Mutations in a nanobody against a bacterial TIR domain protein

The target was a bacterial protein containing a Toll/interleukin-1 receptor (TIR) domain.

Target sequence: MTYAAFISHATEDKDDLVRPLADILQRLGHTIWYDEFQLRVGDSLRRSIDKGLASSQFGIVVLSPSFFAKQWPQYELDGLVAKEIAGGKVILPLWHKISKDEVLAYSPTLADKVALNTASYSIDELGAALSNVLKGT

Starting nanobody: DVQLVESGGGVVQPGGSLRLSCVASGYSIEDLFMGWYRQAPGKEREKVAHIFFFWYTQYADSAKGRFTISRDESKNTVYLQMNSLRPEDTAAYYCRAQPLIKPEPYWGQGTLVTVSS

Predicted starting complex, target first:
Amino acid sequence: MTYAAFISHATEDKDDLVRPLADILQRLGHTIWYDEFQLRVGDSLRRSIDKGLASSQFGIVVLSPSFFAKQWPQYELDGLVAKEIAGGKVILPLWHKISKDEVLAYSPTLADKVALNTASYSIDELGAALSNVLKGT
Amino acid sequence: DVQLVESGGGVVQPGGSLRLSCVASGYSIEDLFMGWYRQAPGKEREKVAHIFFFWYTQYADSAKGRFTISRDESKNTVYLQMNSLRPEDTAAYYCRAQPLIKPEPYWGQGTLVTVSS
């Protein structure tokens, strides 16, 4: 089965952001995969991302205080910005409840890859903008 | 409303290069998904390139490796650098601006590119 996107997220962000956002994207006609992408301390971020990209064109990764509280090694964070993903697949960082200064403290390269921010847009607006990206043209 | 003014079209020989510009007004390009489309005589309008945010670009297969889309926020402008031009690239080229959260895009009036010896 092929999905338009998966949403990788800390479990704490599921109810206030990820489920509502996935519902909106599904209403707009996109197949979204997120239940199996809840991140916990001790998980492998790279393995989770690779699993999602095996069946998805896009990976949405929610960068939040809860996400960074999982204490990822630097090499896992660096993997989120790697440009050499086969098949033209893309990781889209979504900033949730976090400032640029906070992201910069964890990863300067992630701070340069801002896509969308929950501080700037309602969930409905985020859904519309992401839908435009997922459609391409 | 967004207004888009394309420039940079012209006549060039095969293998040549052109740089198209699209100046946007009425909106910051930070709030727009920008792109280039083209329409050759007798053909449907087709996507050439899109840029999402500052860094995510998409290209039609016919453009990959030859064309580069970019943007300059200080000039509210999007560019299409076209290299290794071929006669089949002859078309009217249109700038397209898609507001981030709205479904309907805005279009420029077009700039003509002719590739011929």
């Amino acid at each position: 089965m092929t999905y338009a996107a998966f949403i990788s997220h800390a479990t704490e962000d599921k109810d206030d952001l990820v489920r509502p956002l996935a519902d909106i994207l599904q209403r707009l006609g996109h197949t979204i995969w997120y239940d199996e992408f809840q991140l916990r301390v001790g998980d492998s971020l790279r393995r989770s991302i690779d699993k999602g990209l095996a069946s998805s064109q896009f990976g949405i990764v929610v960068l939040s205080p809860s996400f960074f509280a999982k204490q990822w090694p630097q090499y896992e964070l660096d993997g989120l910005v790697a440009k050499e993903i086969a098949g033209g697949k893309v990781i889209l960082p979504l900033w949730h409840k976090i400032s640029k200064d906070e992201v910069l403290a964890y990863s300067p390269t992630l701070a340069d890859k801002v896509a969308l921010n929950t501080a700037s847009y309602s969930i409905d607006e985020l859904g519309a903008a992401l839908s435009n990206v997922l459609k391409g043209t | 409303d967004v207004q888009l003014v394309e420039s940079g079209g012209g006549v060039v020989q095969p293998g040549g290069s052109l740089r198209l510009s699209c100046v946007a007004s009425g909106y910051s390009i930070e709030d727009l998904f920008m792109g280039w489309y083209r329409q050759a005589p007798g053909k449907e309008r087709e996507k050439v390139a899109h840029i999402f945010f500052f860094w995510y670009t998409q290209y039609a297969d016919s453009a990959k490796g030859r064309f580069t889309i970019s943007r300059d926020e200080s000039k509210n402008t999007v560019y299409l650098q076209m290299n290794s031009l071929r006669p089949e690239d002859t078309a009217a080229y249109y700038c397209r601006a898609q507001p981030l959260i709205k479904p309907e895009p805005y279009w420029g009036q077009g700039t003509l590119v002719t590739v011929s010896s």

The site on the target spanned a helical stretch from Glu125 to Lys135, strand residues Phe58 and Val90 to Pro93, and loop residues Lys113 to Leu116 and Tyr121. Numbering runs sequentially along each chain, without an antibody numbering scheme. None of these nanobodies was made or assayed, so all structures and binding effects are computed predictions.

Trial 1. Mutating the binder's Phe33 to Met and Glu104 to Val gave a design predicted to bind more tightly than the start. In CDR1, Phe33 had packed against the target's Asn132 and Val133, while the slimmer methionine kept only Asn132. Position 104 in CDR3 had no lasting contact either way. Elsewhere, the binder's Asp31 gained a hydrogen bond to target Tyr121, and Lys102 a backbone hydrogen bond to target Asn132. The loops may have settled better, though neither mutation could be credited alone. Both were carried forward.

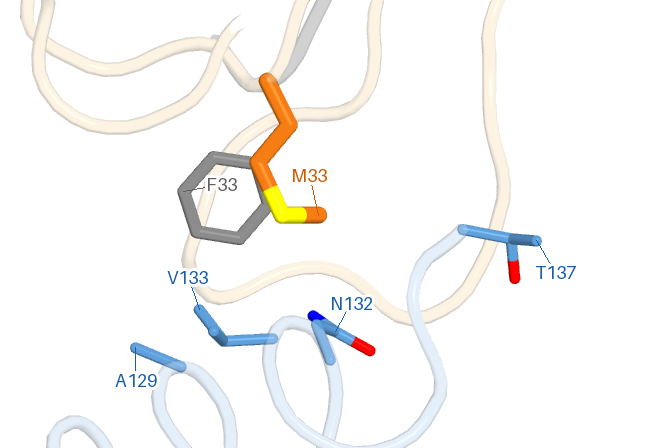
Phe33 to Met near target Asn132 and Val133, with the old side chain gray, the new one orange and target residues blue. The close-ups each come from a single predicted structure, whose polar contacts are dashed; the text goes by what most predictions agree on, which may be fewer bonds.

Trial 2. With Gln98 to Glu in CDR3, the binder was predicted to bind far more weakly than the best design so far. Gln98 had only grazed the target's Asn132 and Thr137, yet the variant could not be placed reliably. Glutamate has nearly the same shape, so the added charge or the lost amide donor was the likely cost. Gln98 stayed.

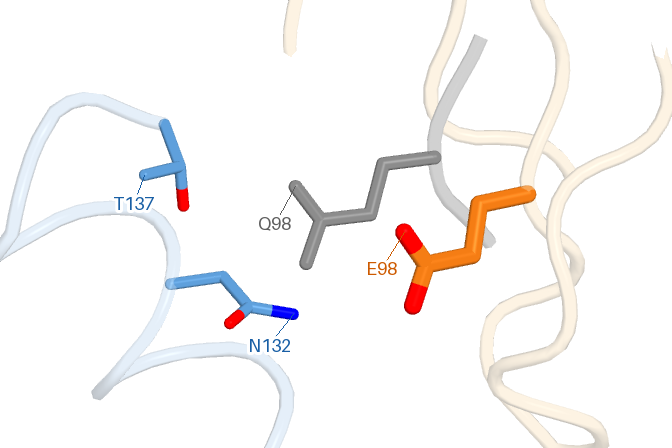
Gln98 to Glu beside target Asn132 and Thr137.

Trial 3. Pro103 to Val, also in CDR3, was predicted to weaken binding greatly and was dropped. The proline had made no steady contact with the target, and no dependable bound structure emerged with valine. Contacts did not explain the loss, although a β-branched residue may have disturbed the loop's shape.

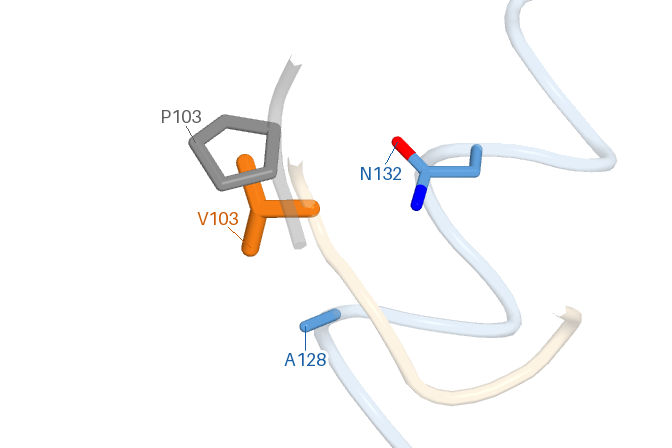
Pro103 to Val near target Ala128 and Asn132.

Trial 4. Pro99 to Ala with Leu100 to Glu was predicted to bind much more weakly, and neither was kept. Pro99 had brushed the target's Asn132, and Leu100 had hydrogen-bonded to it through the backbone. The variant's position on the target was uncertain. Losing the proline could have loosened CDR3, and glutamate could have clashed electrostatically with the target's Glu125, but the pair left the cause open.

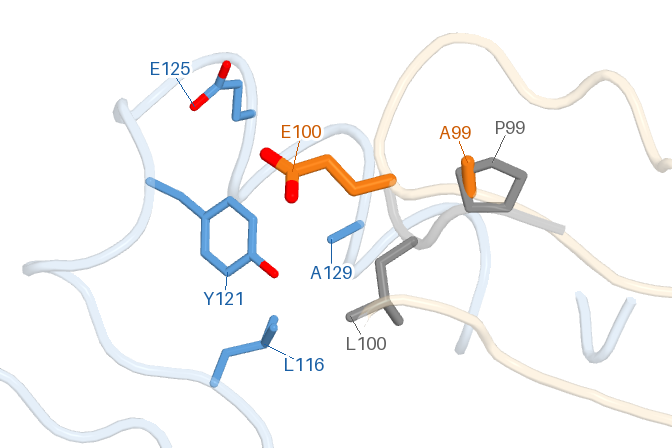
Leu100 to Glu and Pro99 to Ala, laid onto the earlier design's pose, with target Leu116, Tyr121, Glu125 and Ala129.

Trial 5. Changing Tyr56 to Lys in CDR2 gave a binder predicted to bind far more weakly. The tyrosine had rested on the target's Phe58 and Val90, and with lysine no convincing complex formed in the model. A flexible, charged side chain was probably a poor substitute for a flat ring on this nonpolar strand surface. Tyr56 was retained.

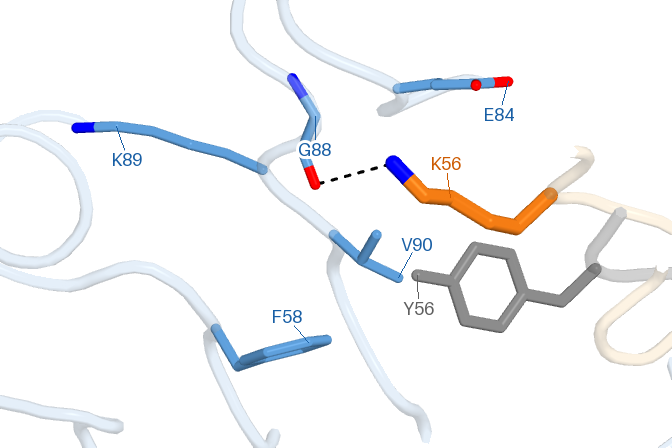
Tyr56 to Lys near target Phe58 and Val90.

Trial 6. Phe54 to His and Leu100 to Ala together were predicted to bind much more weakly and were set aside. Phe54 in CDR2 had lightly touched the target's Asp112 and Val114, while Leu100 had supplied its backbone bond to Asn132. No binding geometry could be trusted for the variant. Alanine can make the same backbone bond, so here and in trial 4 the leucine's nonpolar bulk may have mattered, though both trials included a second mutation.

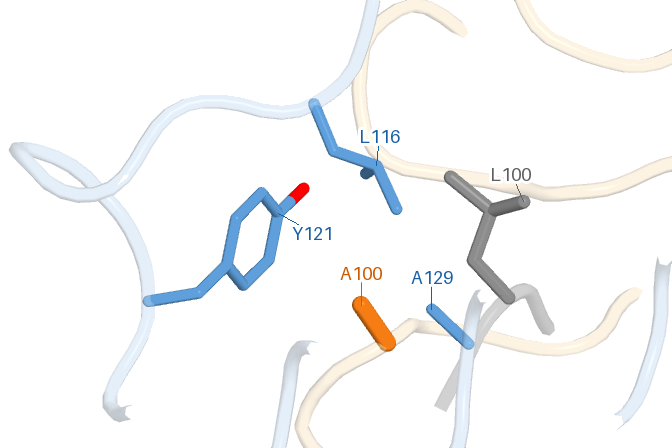
Leu100 to Ala near target Leu116, Tyr121 and Ala129.

Trial 7. The CDR2 pair Phe52 to His and Phe53 to Tyr was predicted to bind far more weakly. Phe52 had packed on the target's Val133 and Gly136, and Phe53 on Ala115, Leu116 and Val133. The variant lacked a well-defined placement. Both mutations brought polar atoms to a largely hydrophobic patch, where burying them may have been costly. Neither was adopted.

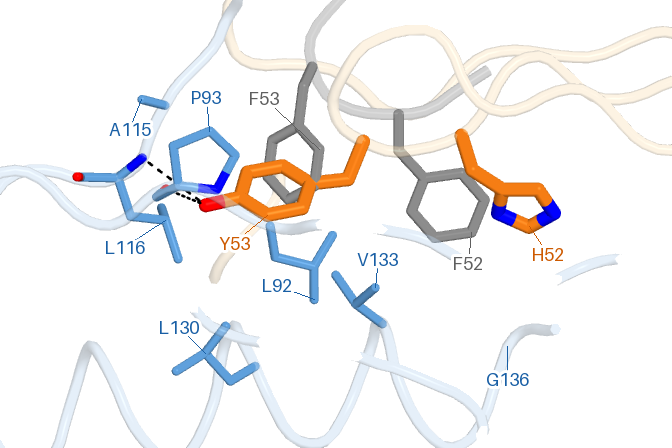
Phe52 to His and Phe53 to Tyr around target Ala115, Leu116, Val133 and Gly136.

Trial 8. After Ile101 to Phe in CDR3, binding was predicted to be much weaker. Isoleucine had sat against the target's Tyr121 and Glu125, whereas the phenylalanine variant could not be docked with confidence. This spot appeared to depend on shape as well as hydrophobicity, and the ring may have fitted badly. Ile101 remained.

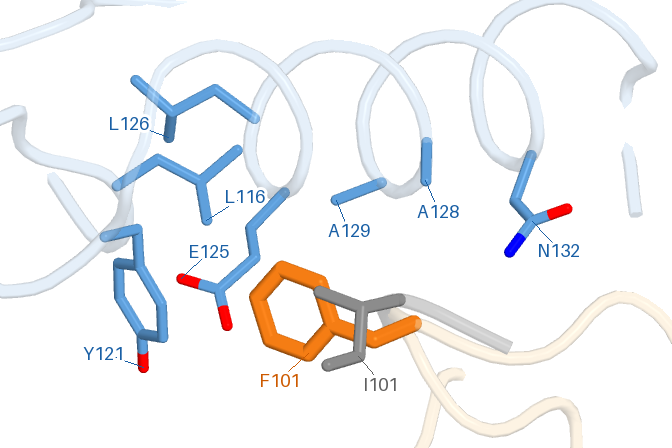
Ile101 to Phe beside target Tyr121 and Glu125.

Trial 9. Phe52 to Ile, on its own, was predicted to bind more tightly. The ring's packing on the target's Val133 and Gly136 gave way to a light touch on Val133, while the binder's Met33 now packed on that valine. A compact side chain at 52 may have let its neighbors sit more snugly, despite making less contact itself. This became the best design so far.

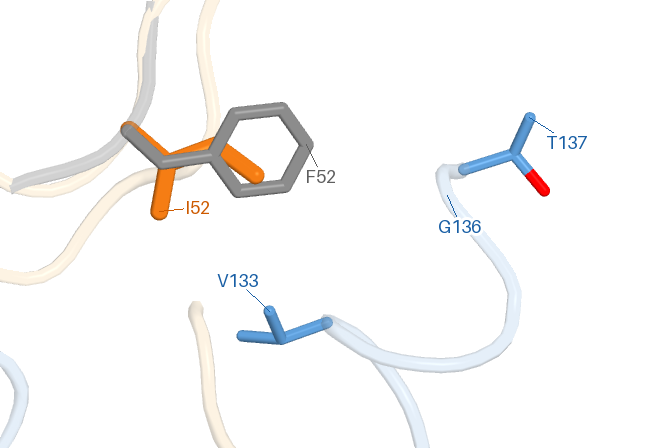
Phe52 to Ile near target Val133, Gly136 and Thr137.

Trial 10. Glu30 to Asp with Pro103 to Asp left predicted binding about the same. Position 30 in CDR1 had no steady contact before or after, but Asp103 formed a salt bridge with the target's Lys135 that proline could not offer. The binder's Lys47 traded a hydrogen bond to the backbone of target Gly136 for one to Thr137, and the binder's His50 also bonded to and packed on Thr137. These additions brought no clear net benefit, and the pair was not kept.

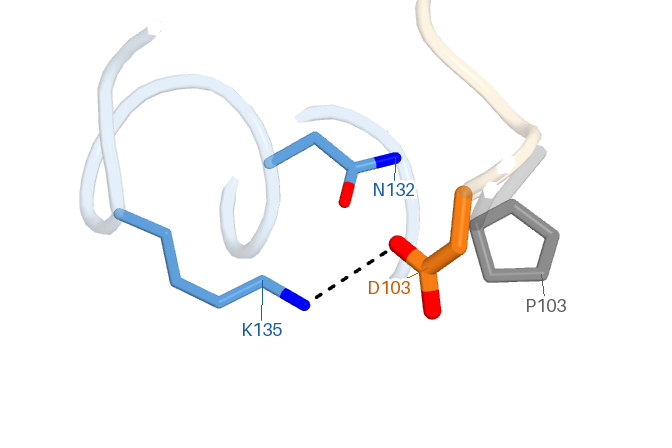
Pro103 to Asp near target Asn132 and Lys135.

Trial 11. With Phe53 to Tyr and Lys102 to Ser, the binder was predicted to bind more weakly. Tyr53 kept the target's Leu116 and Val133, exchanged Ala115 for Leu92 and Pro93, and hydrogen-bonded to the backbone of Pro93 and Leu116. Ser102 preserved the backbone bond to Asn132. The binder's Phe54 gained packing on target residues 114 to 116, but Trp55 lost target Ala115 and Tyr56 lost target Phe58. The hydroxyl may have shifted CDR2 unfavorably, although a cost from Ser102 could not be excluded. Both were discarded.

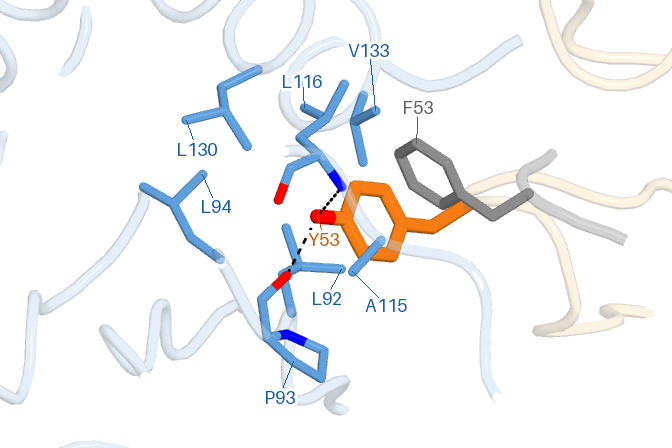
Phe53 to Tyr among target Leu92, Pro93, Ala115, Leu116 and Val133.

Trial 12. Combining Gln58 to Lys with Pro103 to Asp gave a design predicted to bind more tightly. Asp103 again paired with the target's Lys135. In CDR2, Gln58 had skimmed the target's Gly88, while Lys58 made no persistent contact, and the binder's Lys47 lost its bond to the Gly136 backbone. The salt bridge plausibly helped, but it had not sufficed in trial 10, so Lys58 may have contributed in a way the contacts did not show. Both mutations entered the best design so far.

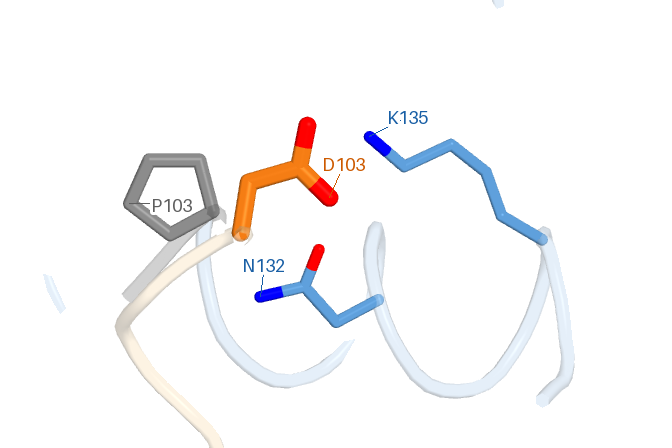
Pro103 to Asp with target Lys135 and Asn132.

Trial 13. Ile101 to Leu plus Asp103 to Tyr was predicted to bind far more weakly. Leu101 kept the target's Glu125 but swapped Tyr121 for Ala129. Tyr103 packed on Asn132 and gave up the salt bridge to Lys135, while the binder's Lys47 regained its bond to Gly136. Either loss could have been responsible, and the shift at 101 fitted the shape preference suggested by trial 8. Ile101 and Asp103 stayed.

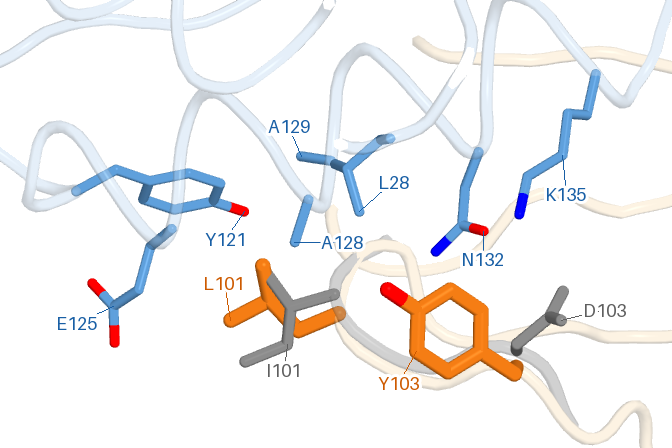
Ile101 to Leu and Asp103 to Tyr near target Tyr121, Glu125, Ala129, Asn132 and Lys135.

Trial 14. For Ile52 to Leu with Thr57 to Val, both in CDR2, the prediction was much weaker binding. Leu52 touched the target's Val133 as lightly as isoleucine had, and position 57 had no stable contact in either form. The binder's Trp55, however, lost its packing on target Leu92. Altered branching at 52 or the missing hydroxyl at 57 might have reshaped the loop, but the contacts explained little of so large a drop. Neither was carried forward.

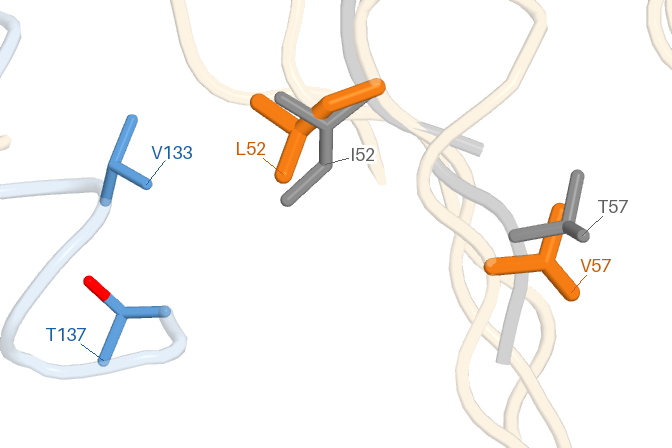
Ile52 to Leu and Thr57 to Val, with target Val133 and Thr137.

Trial 15. Glu30 to Asp alone was predicted to bind about as tightly as the best design so far. Neither side chain engaged the target steadily, so shortening it while keeping its charge probably mattered little. Glu30 was left in place.

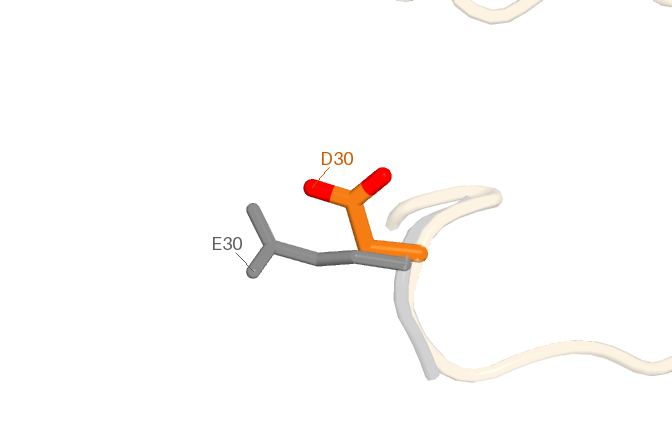
Glu30 to Asp, with no target residue close enough to be drawn.

Trial 16. Phe53 to Tyr and Phe54 to Trp yielded a binder predicted to bind far more weakly. Phe53 had packed on the target's Ala115, Leu116 and Val133, and Phe54 had just reached Val114. The variant found no reliable fit, perhaps because two larger side chains crowded CDR2, and it was dropped. Every design with Tyr53 had fared worse, though always alongside another mutation.

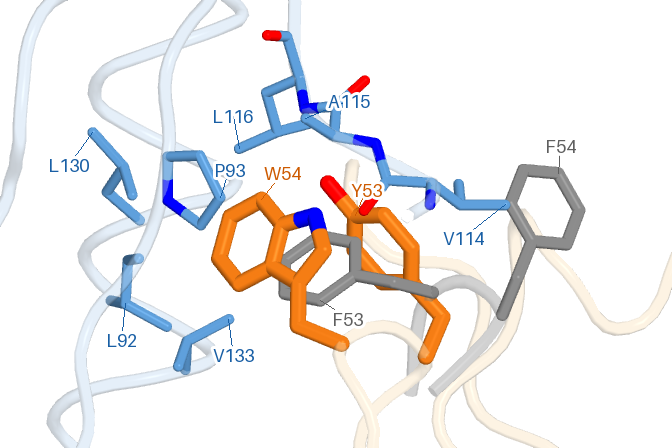
Phe53 to Tyr and Phe54 to Trp near target Val114, Ala115, Leu116 and Val133.

Trial 17. Trp55 to Tyr in CDR2 was predicted to bind much more weakly and was not kept. Tryptophan had covered the target's Val90, Leu92, Pro93, Lys113, Val114 and Ala115 and hydrogen-bonded to the Val114 backbone. Tyrosine retained only Pro93 and Lys113, and the binder's Phe53 also lost Ala115. New contacts from the binder's Lys47, His50 and Ile52 to target Gly136, Thr137 and Val133, respectively, did not compensate. The indole's broad face and NH donor both appeared to suit this spot.

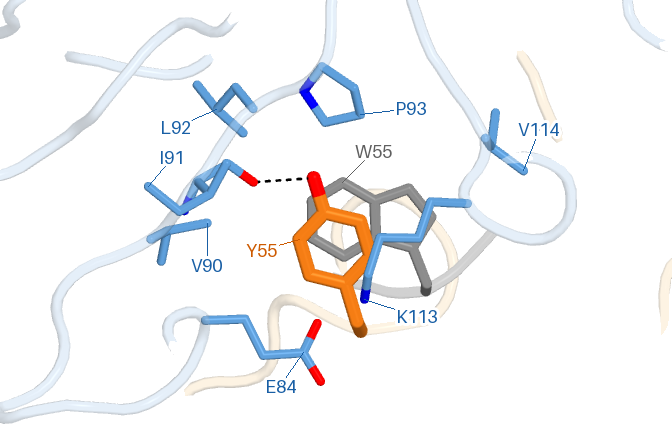
Trp55 to Tyr among target Val90, Leu92, Pro93, Lys113 and Val114.

The best design overall came from trial 12 and carried Phe33 to Met, Phe52 to Ile, Gln58 to Lys, Pro103 to Asp and Glu104 to Val. It was predicted to bind far more tightly than the start, with a confidently modelled interface.

Final nanobody: DVQLVESGGGVVQPGGSLRLSCVASGYSIEDLMMGWYRQAPGKEREKVAHIIFFWYTKYADSAKGRFTISRDESKNTVYLQMNSLRPEDTAAYYCRAQPLIKDVPYWGQGTLVTVSS

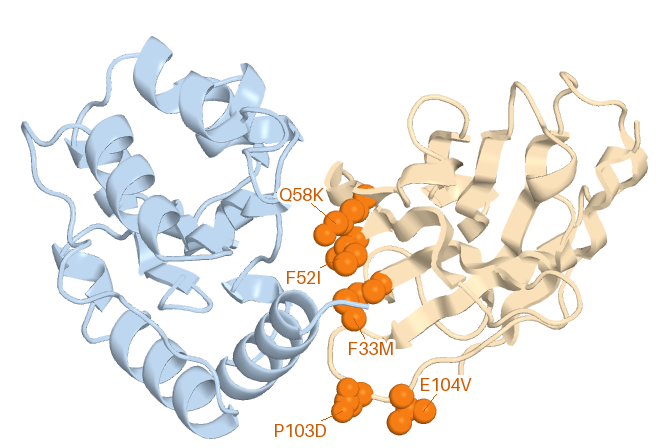
The final complex, with the target pale blue, the binder pale orange and side chains that differ from the start as orange spheres.

Against this target, the predictions favored an aromatic CDR2 on the nonpolar strand and loop surface: Trp55 for broad packing and its bond to the target's Val114 backbone, Tyr56 on target Phe58 and Val90, and probably Phe53 on target Ala115, Leu116 and Val133. Beside them, Ile was preferred to Phe at binder position 52, with Met33 covering target Asn132 and Val133.

Along the target's helix, the favored binder had a neutral Gln98, nonpolar Leu100 on target Ala129, and β-branched Ile101 against target Tyr121 and Glu125. Backbone bonds ran from binder positions 100 and 102 to target Asn132, while Asp103 paired with target Lys135 and Asp31 bonded to target Tyr121.

The predictions argued against Tyr at binder position 55, Lys at 56, Glu at 98, Phe at 101 and Val at 103. Less certainly, because the mutations came in pairs, they also disfavored polar additions at 52 to 54 and replacing Leu100. Extra contacts alone did not ensure tighter predicted binding, especially when the aromatic packing of CDR2 was disturbed.